# Substitutions in a minibinder against a redoxin domain-containing protein

The target was a redoxin domain-containing protein from a Gemmatimonadota bacterium.

Target sequence: MNPISVGASAPDFQLPRKIGEPPFRLSDQRGKFVVVLFFPLAFSGVCTKELCQVRDEWDLWRELDAVVVAISVDSAFTNHRFAQETKAPFPVLSDFNREACTAYGVRNDDYFGMRGVAQRSAFVVDANGVIRFAWVEEEDGSLPDFQQLRRALAAG

Starting binder sequence: DPDDEEAIEEFKEIYYDSIFEWVENADGEYGKVFKELLEELEAGTIDLNSPYVKEFLEFLDKI

Co-folded model of the target and the binder:
């Protein structure tokens, strides 16, 4: 993997969330900070904990006027169910064709023997579409430091 | 046993679609586990106490 660096332009993506609803496009969010959370697989223990922690602290993210999206390679059908199960107040997007995880350099083709998985990672995209923060898990079950992510948002 | 059937239906409701999707991209140890679970789920022969279910749940705890 070669994850995208701080200071780079964030690659655009347009990804589905729920079948029948309009997709999410990153470039439509200019003027706002966007937190992009890649996660490996829906319904896993660590991924569930990650999304639930963001949900449980949702007031803190709202106070920062942040757009938060979570992304995995699971289908839009699976990620819709996962969003319902975790009661996520933010979109859970499907990168089923691996385009976003590849462009962000977080596609792992040997994640516990799984091919084409988005490695757990977190990016902050500023109001002009520039990466201001980047973190990638070292396959150890760790979560991003959400306080550090919020500090990156506040500094913008 | 109704409790066993209910637990199996809950397991299917949560994991069947994911196992189906994951098997296409899994190699090695977990690829074998996912293929076995998918076959058992579709045949209606799954045993939630089997080593395959145990290994699957342990995998989910890692990620």
């Amino acid at each position: 993997m070669n994850p995208i660096s701080v200071g780079a332009s964030a690659p655009d993506f347009q990804l589905p969330r729920k079948i029948g609803e309009p997709p999410f496009r990153l470039s439509d969010q200019r003027g706002k900070f966007v937190v992009v959370l890649f996660f490996p697989l829906a319904f896993s223990g660590v991924c569930t904990k990650e999304l639930c922690q963001v949900r449980d602290e949702w007031d803190l993210w709202r106070e920062l006027d942040a757009v938060v999206v979570a992304i995995s390679v699971d289908s839009a059908f699976t990620n819709h169910r996962f969003a319902q199960e975790t009661k996520a107040p933010f979109p859970v997007l499907s990168d089923f064709n691996r385009e976003a995880c590849t462009a962000y350099g977080v596609r792992n083709d040997d994640y516990f023997g799984m091919r084409g998985v988005a490695q757990r990672s977190a990016f902050v995209v500023d109001a002009n579409g520039v990466i201001r923060f980047a973190w990638v898990e070292e396959e150890d079950g760790s979560l991003p430091d959400f306080q550090q992510l919020r500090r990156a948002l506040a500094a913008g | 046993d109704p409790d066993d059937e209910e637990a199996i239906e809950e397991f299917k409701e949560i994991y069947y679609d994911s196992i189906f999707e994951w098997v296409e991209n899994a190699d090695g140890e977990y690829g074998k586990v996912f293929k076995e679970l998918l076959e058992e789920l579709e045949a209606g022969t799954i045993d939630l106490n089997s080593p395959y279910v145990k290994e699957f749940l342990e995998f989910l705890d890692k990620i």

All structures and outcomes reported here were computed, and no affinity was measured.

## 1. L60M

In the binder's third helix, Leu60 packed against target Ser44 and made a backbone hydrogen bond with Gly45. Put simply, L60M was predicted to make the binder stick more tightly, and this candidate became the baseline. Met60 kept both contacts and also reached target Leu41, suggesting that a longer, flexible nonpolar chain fitted this surface better.

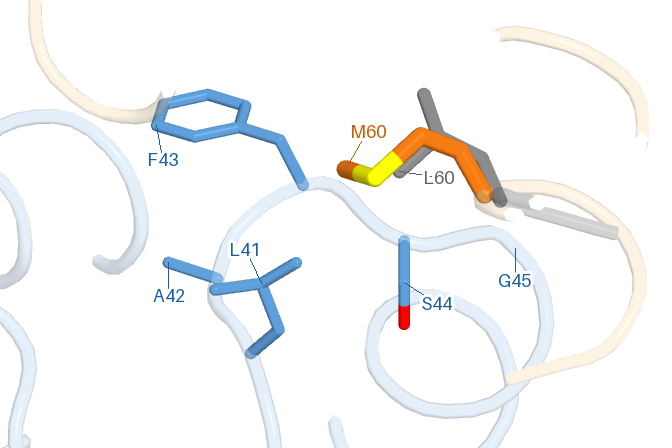
L60M beside target Leu41, Ser44 and Gly45, with the old side chain gray, the new one orange and target residues blue. In every panel, a dashed line is a polar contact in that particular model; the description keeps to bonds found in a majority of the models.

## 2. E21M

Glu21, in the binder's first helix, hydrogen-bonded to target Ser75 and Thr78, close to the like-charged Asp74. E21M left the predicted hold far looser than the baseline's. Met21 packed on target Val73 but could not replace the hydrogen bonds, and binder Trp22 lost its bond to Asp74. This polar network apparently outweighed any charge repulsion.

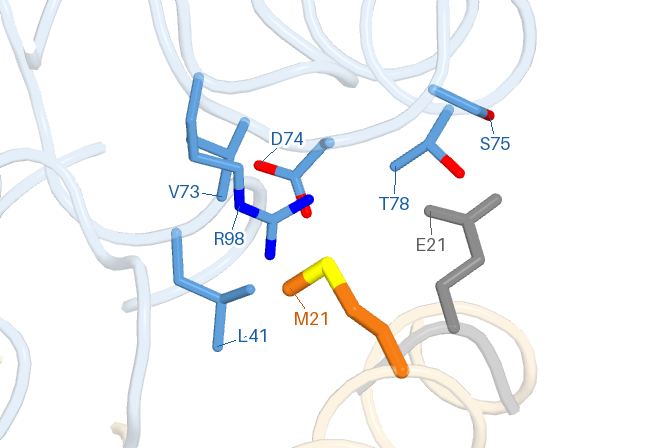
E21M near target Val73, Asp74, Ser75 and Thr78.

## 3. F59S and K62M

In the third helix, binder Phe59 rested on target Phe112 and Met114, and Lys62 on Phe112. The candidate's computed binding was much weaker than the baseline's. Met62 still met Phe112, whereas Ser59 had no steady contact. Lost hydrophobic packing was the likely cause, although the substitutions were not separated.

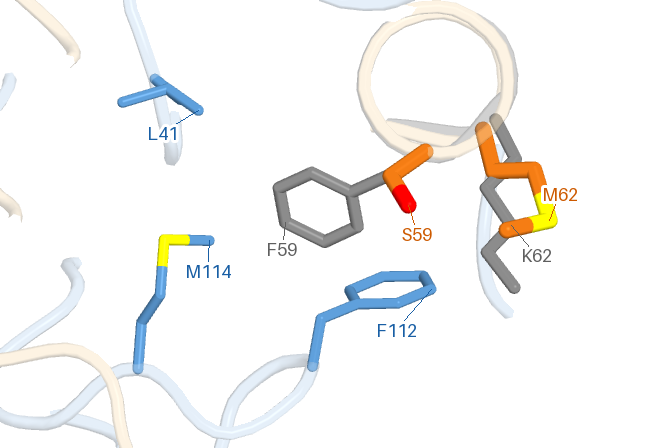
F59S and K62M beside target Phe112 and Met114.

## 4. N25Q and F59D

Binder loop residue Asn25 made a backbone hydrogen bond with target Arg115, while Phe59 covered Phe112 and Met114. The pair was predicted to make the binder stick far less tightly. Gln25 kept the backbone bond, but Asp59 touched only Phe112, and binder Glu24 lost its bond to Arg115. A carboxylate against a hydrophobic patch was plausibly costly.

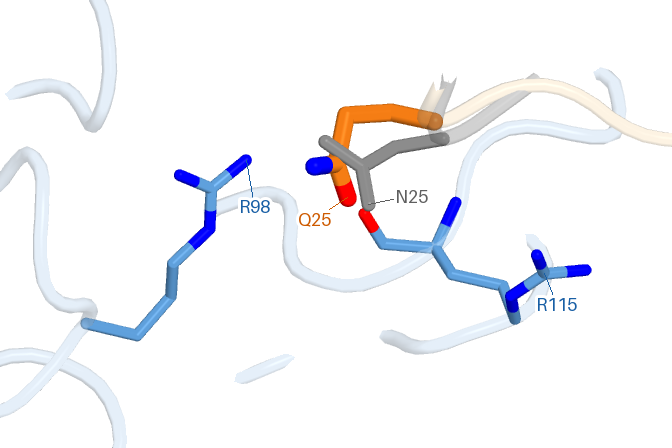
N25Q near target Arg98 and Arg115.

## 5. Y15F and F59Y

Tyr15, in the binder's first helix, only grazed target Phe43, and Phe59 lay on Phe112 and Met114. These substitutions left the modelled hold far looser. Phe15 packed on Phe43, while Tyr59 retained the old packing and added a hydrogen bond to the Phe112 backbone. The contacts did not explain the decline.

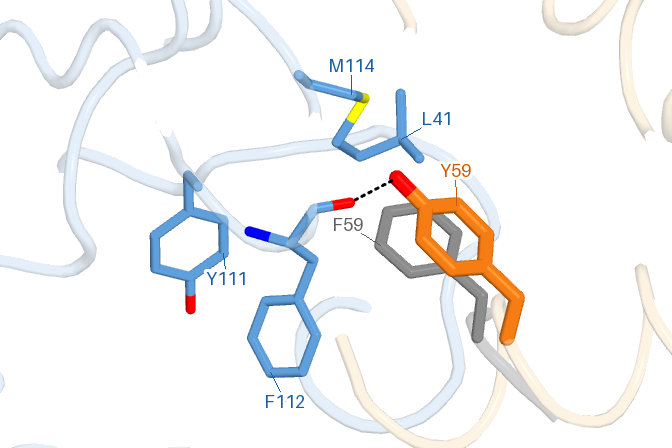
F59Y beside target Tyr111, Phe112 and Met114.

## 6. E21Q and K62Q

Binder Glu21 bonded to target Ser75 and Thr78, and Lys62 leaned on Phe112. Predicted binding was weaker than the baseline's. Gln21 kept only the bond to the Ser75 backbone, and Gln62 scarcely reached the target. Either loss could have contributed.

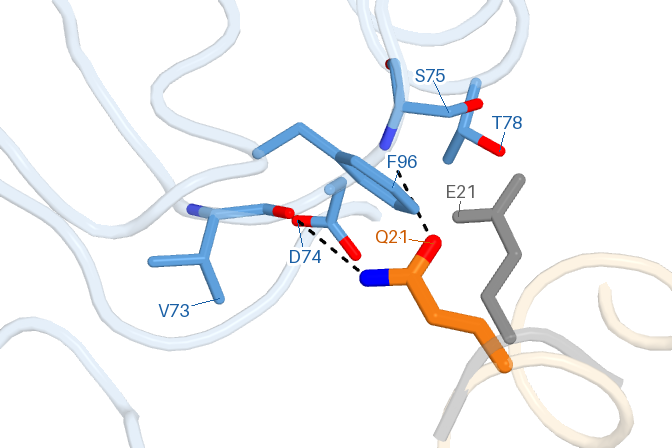
E21Q near target Asp74, Ser75 and Thr78.

## 7. E13M and Y15R

In the first helix, binder Glu13 had a backbone-mediated hydrogen bond to target Arg81, and Tyr15 brushed Phe43. The binder was predicted to stick less tightly with these substitutions. Met13 preserved the bond, and Arg15 gained one to the Phe43 backbone. The contacts offered no clear reason, though added positive charge near Arg81 may have been unfavorable.

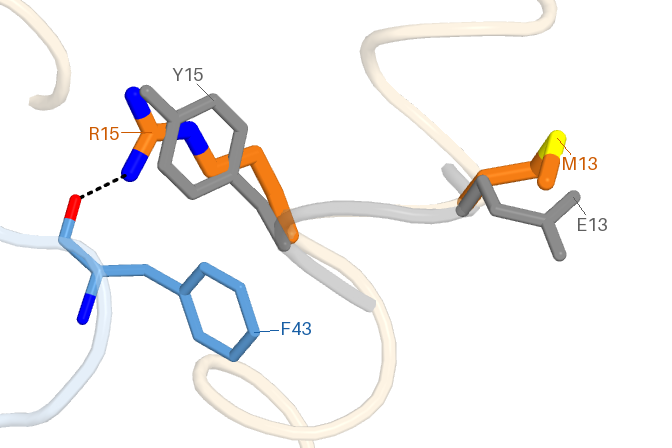
E13M and Y15R, shown with target Phe43.

## 8. E21M and F59L

This candidate altered both binder Glu21, the partner of target Ser75 and Thr78, and Phe59, the partner of Phe112 and Met114. Its computed hold was looser than the baseline's. Met21 packed on Val73 and Met114, Leu59 met only Phe112, and binder Trp22 lost its bond to Asp74. The disrupted polar network probably mattered, but why the decline was smaller than with E21M alone remained unclear.

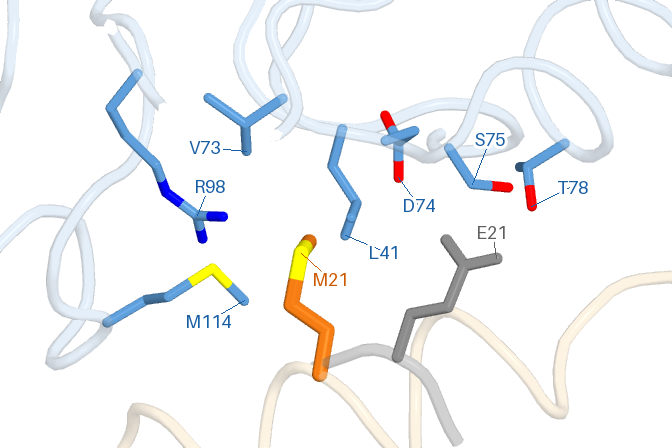
E21M among target Val73, Ser75, Thr78 and Met114.

## 9. I14K and S18T

In the first helix, binder Ile14 packed on target Phe43, while Ser18 made only glancing contact with Ala42, Phe43 and Thr78. Predicted binding was stronger, and both substitutions entered the baseline. Lys14 still lay against Phe43 and gained a backbone-mediated hydrogen bond to Arg81. Thr18, with its extra methyl group, reached Leu41, and binder Met60 now touched Phe43. Fuller coverage of this target loop probably helped, though neither substitution could be credited alone.

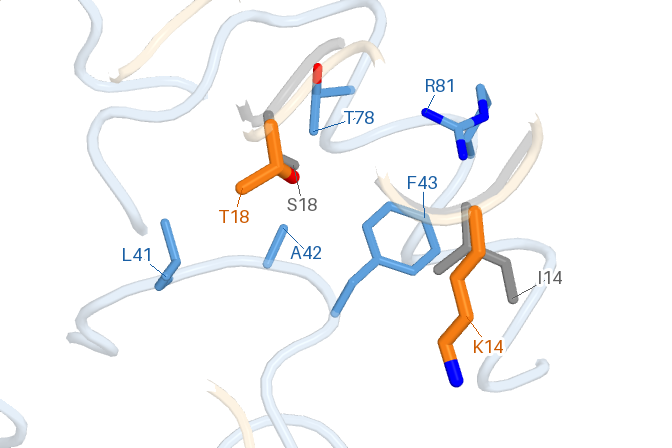
I14K and S18T beside target Leu41, Phe43 and Arg81.

## 10. E21M and P51E

Binder Glu21 bonded to target Ser75 and Thr78, whereas Pro51, in the third helix, had no lasting contact. The pair was predicted to make the binder stick much less tightly. Glu51 also stayed clear of the target. Met21 packed on Val73, Asp74 and Met114, which apparently did not compensate for the missing hydrogen bonds.

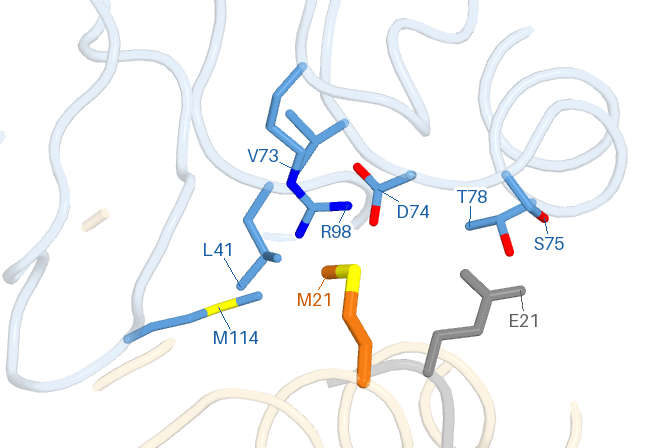
E21M near target Val73, Asp74, Ser75 and Met114.

## 11. D4S

Asp4, early in the binder's first helix, made no steady contact with the target. D4S left the predicted hold about as it was and was not adopted. Ser4 likewise lay outside the interface, which probably explained the tolerance.

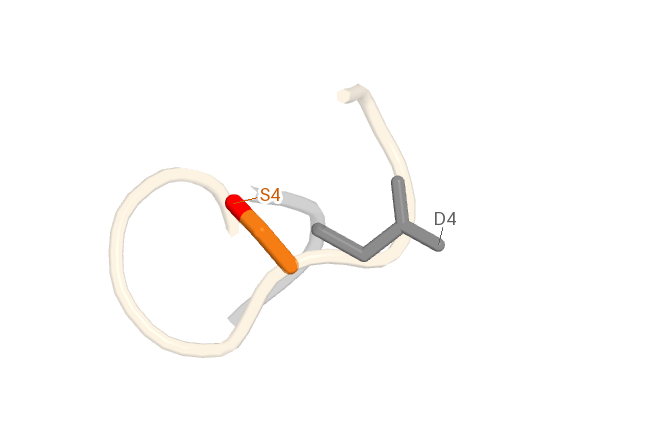
D4S, with no target residue close enough to be drawn.

## 12. E21M and E29P

Binder Glu21, bonded to target Ser75 and Thr78, was replaced along with Glu29, a second-helix residue without a stable contact. Computed binding was far weaker than the baseline's. Met21 packed only on Met114, Pro29 stayed off the target, and the bond from binder Trp22 to Asp74 vanished again. Proline may have disturbed the helix, but E21M had already caused a large predicted loss by itself.

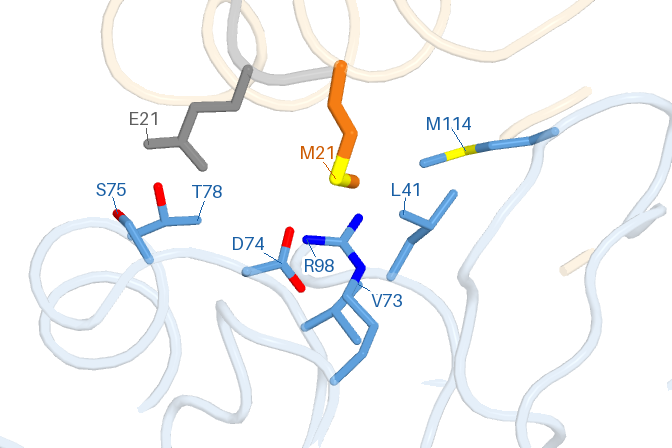
E21M beside target Asp74, Ser75, Thr78 and Met114.

## 13. F59L and D61E

Binder Phe59 packed on target Phe112 and Met114, and nearby Asp61 skimmed Gly45 and Val46. The binder was predicted to stick about as tightly as before, so the baseline was retained. Leu59 met only Phe112, and Glu61 remained peripheral. A sizeable nonpolar side chain therefore seemed sufficient at position 59.

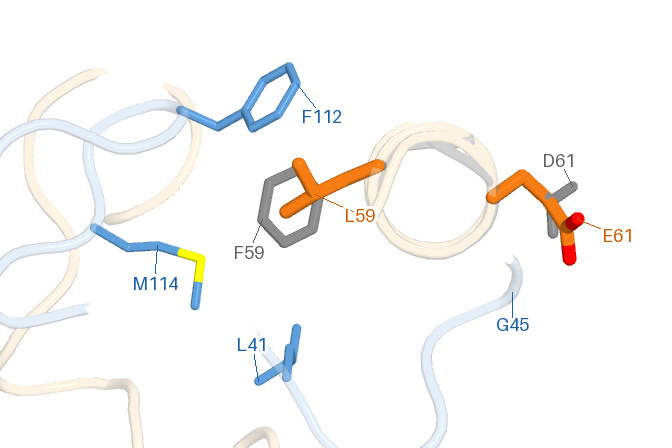
F59L and D61E near target Gly45, Phe112 and Met114.

## 14. A26T and D27E

In the loop after the first helix, binder Ala26 touched target Met114. Asp27 made a backbone hydrogen bond with Gly113, and both packed against Arg115 and formed a salt bridge with it. The substitutions left the modelled hold tighter and were carried into the baseline. Thr26 and Glu27 kept the same partners, while binder Phe34 lost contact with Met114. The larger side chains may have fitted better, but the contacts alone did not account for the gain.

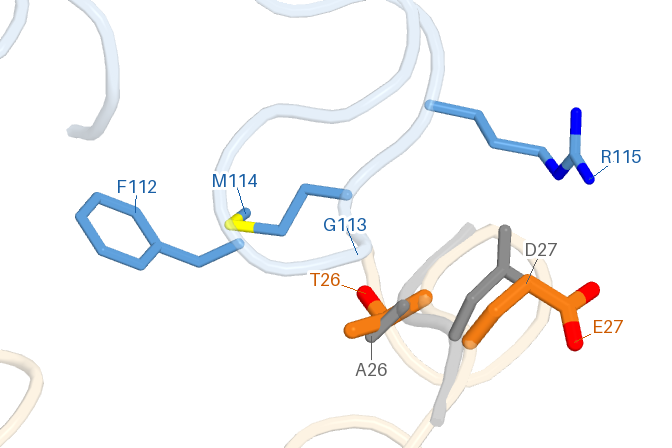
A26T and D27E beside target Gly113, Met114 and Arg115.

## 15. D17Y and N25V

Asp17, in the binder's first helix, formed a salt bridge with target Arg81, and Asn25 made a backbone bond with Arg115. Predicted binding was on par with that of the baseline, which stayed in place. Tyr17 traded the salt bridge for packing on target Phe77, possibly an even exchange. Val25 kept the bond, as expected for a main-chain interaction.

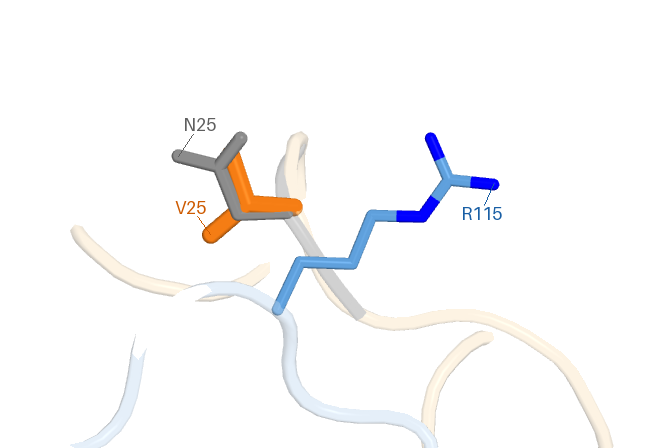
N25V beside target Arg115.

## 16. E21T and I63P

Binder Glu21 bonded to target Ser75 and Thr78. The C-terminal Ile63 packed on Leu41, Ser44, Tyr111 and Phe112, with backbone-mediated bonds to Ser44 and Arg120. Together, the substitutions were predicted to make the binder stick far less tightly. Thr21 only grazed target Phe96, and Pro63 made just a backbone-mediated bond to Tyr111. Two anchors were probably weakened at once, and their separate contributions were unresolved.

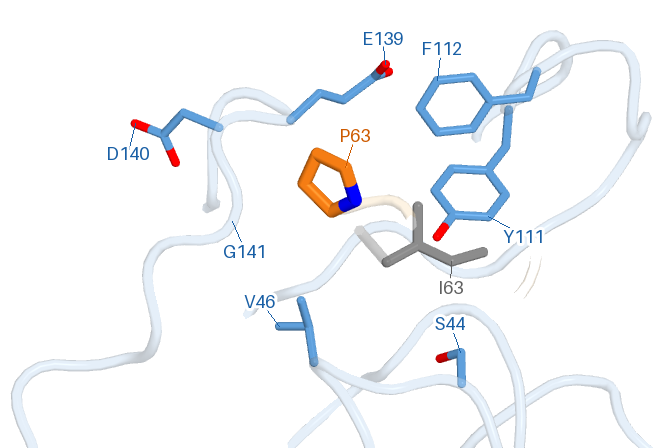
I63P near target Ser44, Tyr111 and Phe112.

## 17. F59M and D61N

Binder Phe59 rested on target Phe112 and Met114, while Asp61 lay at the edge of Gly45 and Val46. The computed hold was essentially unchanged, and the pair was not adopted. Met59 kept the Phe112 contact, and Asn61 remained marginal, again suggesting that position 59 did not require an aromatic ring.

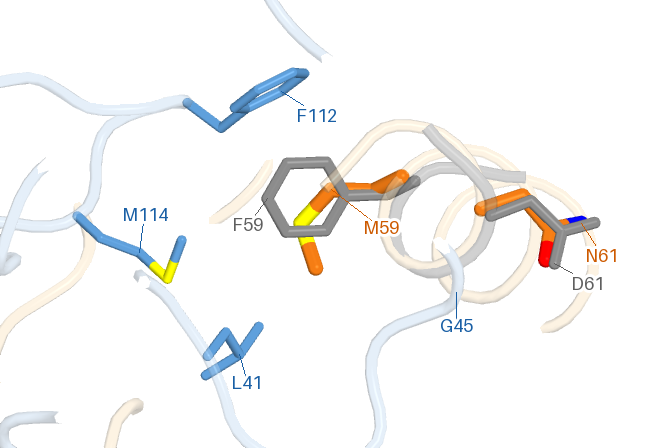
F59M and D61N near target Gly45, Phe112 and Met114.

## Final design and target preferences

The best design was candidate 14, carrying I14K, S18T, A26T, D27E and L60M. Its interface was modelled with confidence, and it was predicted to bind far better than the starting binder.

Final binder sequence: DPDDEEAIEEFKEKYYDTIFEWVENTEGEYGKVFKELLEELEAGTIDLNSPYVKEFLEFMDKI

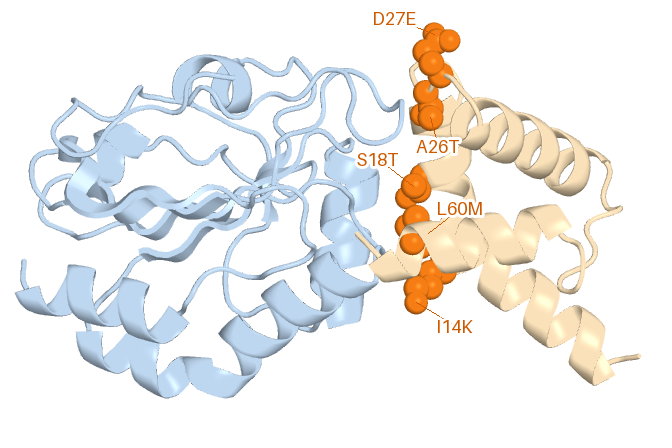
The final complex, with the target pale blue, the binder pale orange and side chains that differ from the start as orange spheres.

The predictions favored nonpolar coverage of two target loops. Leu41 and Phe43 were covered by binder Thr18, Met60 and the aliphatic stem of Lys14, while Phe112 and Met114 were met by Thr26, Tyr30 and Phe59. Binder Trp22 and Ile63 spanned both loops. Position 59 accommodated phenylalanine, leucine or methionine, whereas candidates with serine, aspartate or tyrosine there fared much worse, always alongside another substitution.

Among polar contacts, the predictions favored glutamate at binder position 21, bonded to target Ser75 and Thr78, with Trp22 bonded to Asp74. The best design also paired its loop backbone with target Gly113 and Arg115 and placed Glu27 against Arg115. Binder positions 4, 17, 25 and 61 appeared more permissive. The predictions argued against polar side chains at position 59, tentatively against proline at position 63, and most consistently against replacing Glu21, despite the like charge beside it.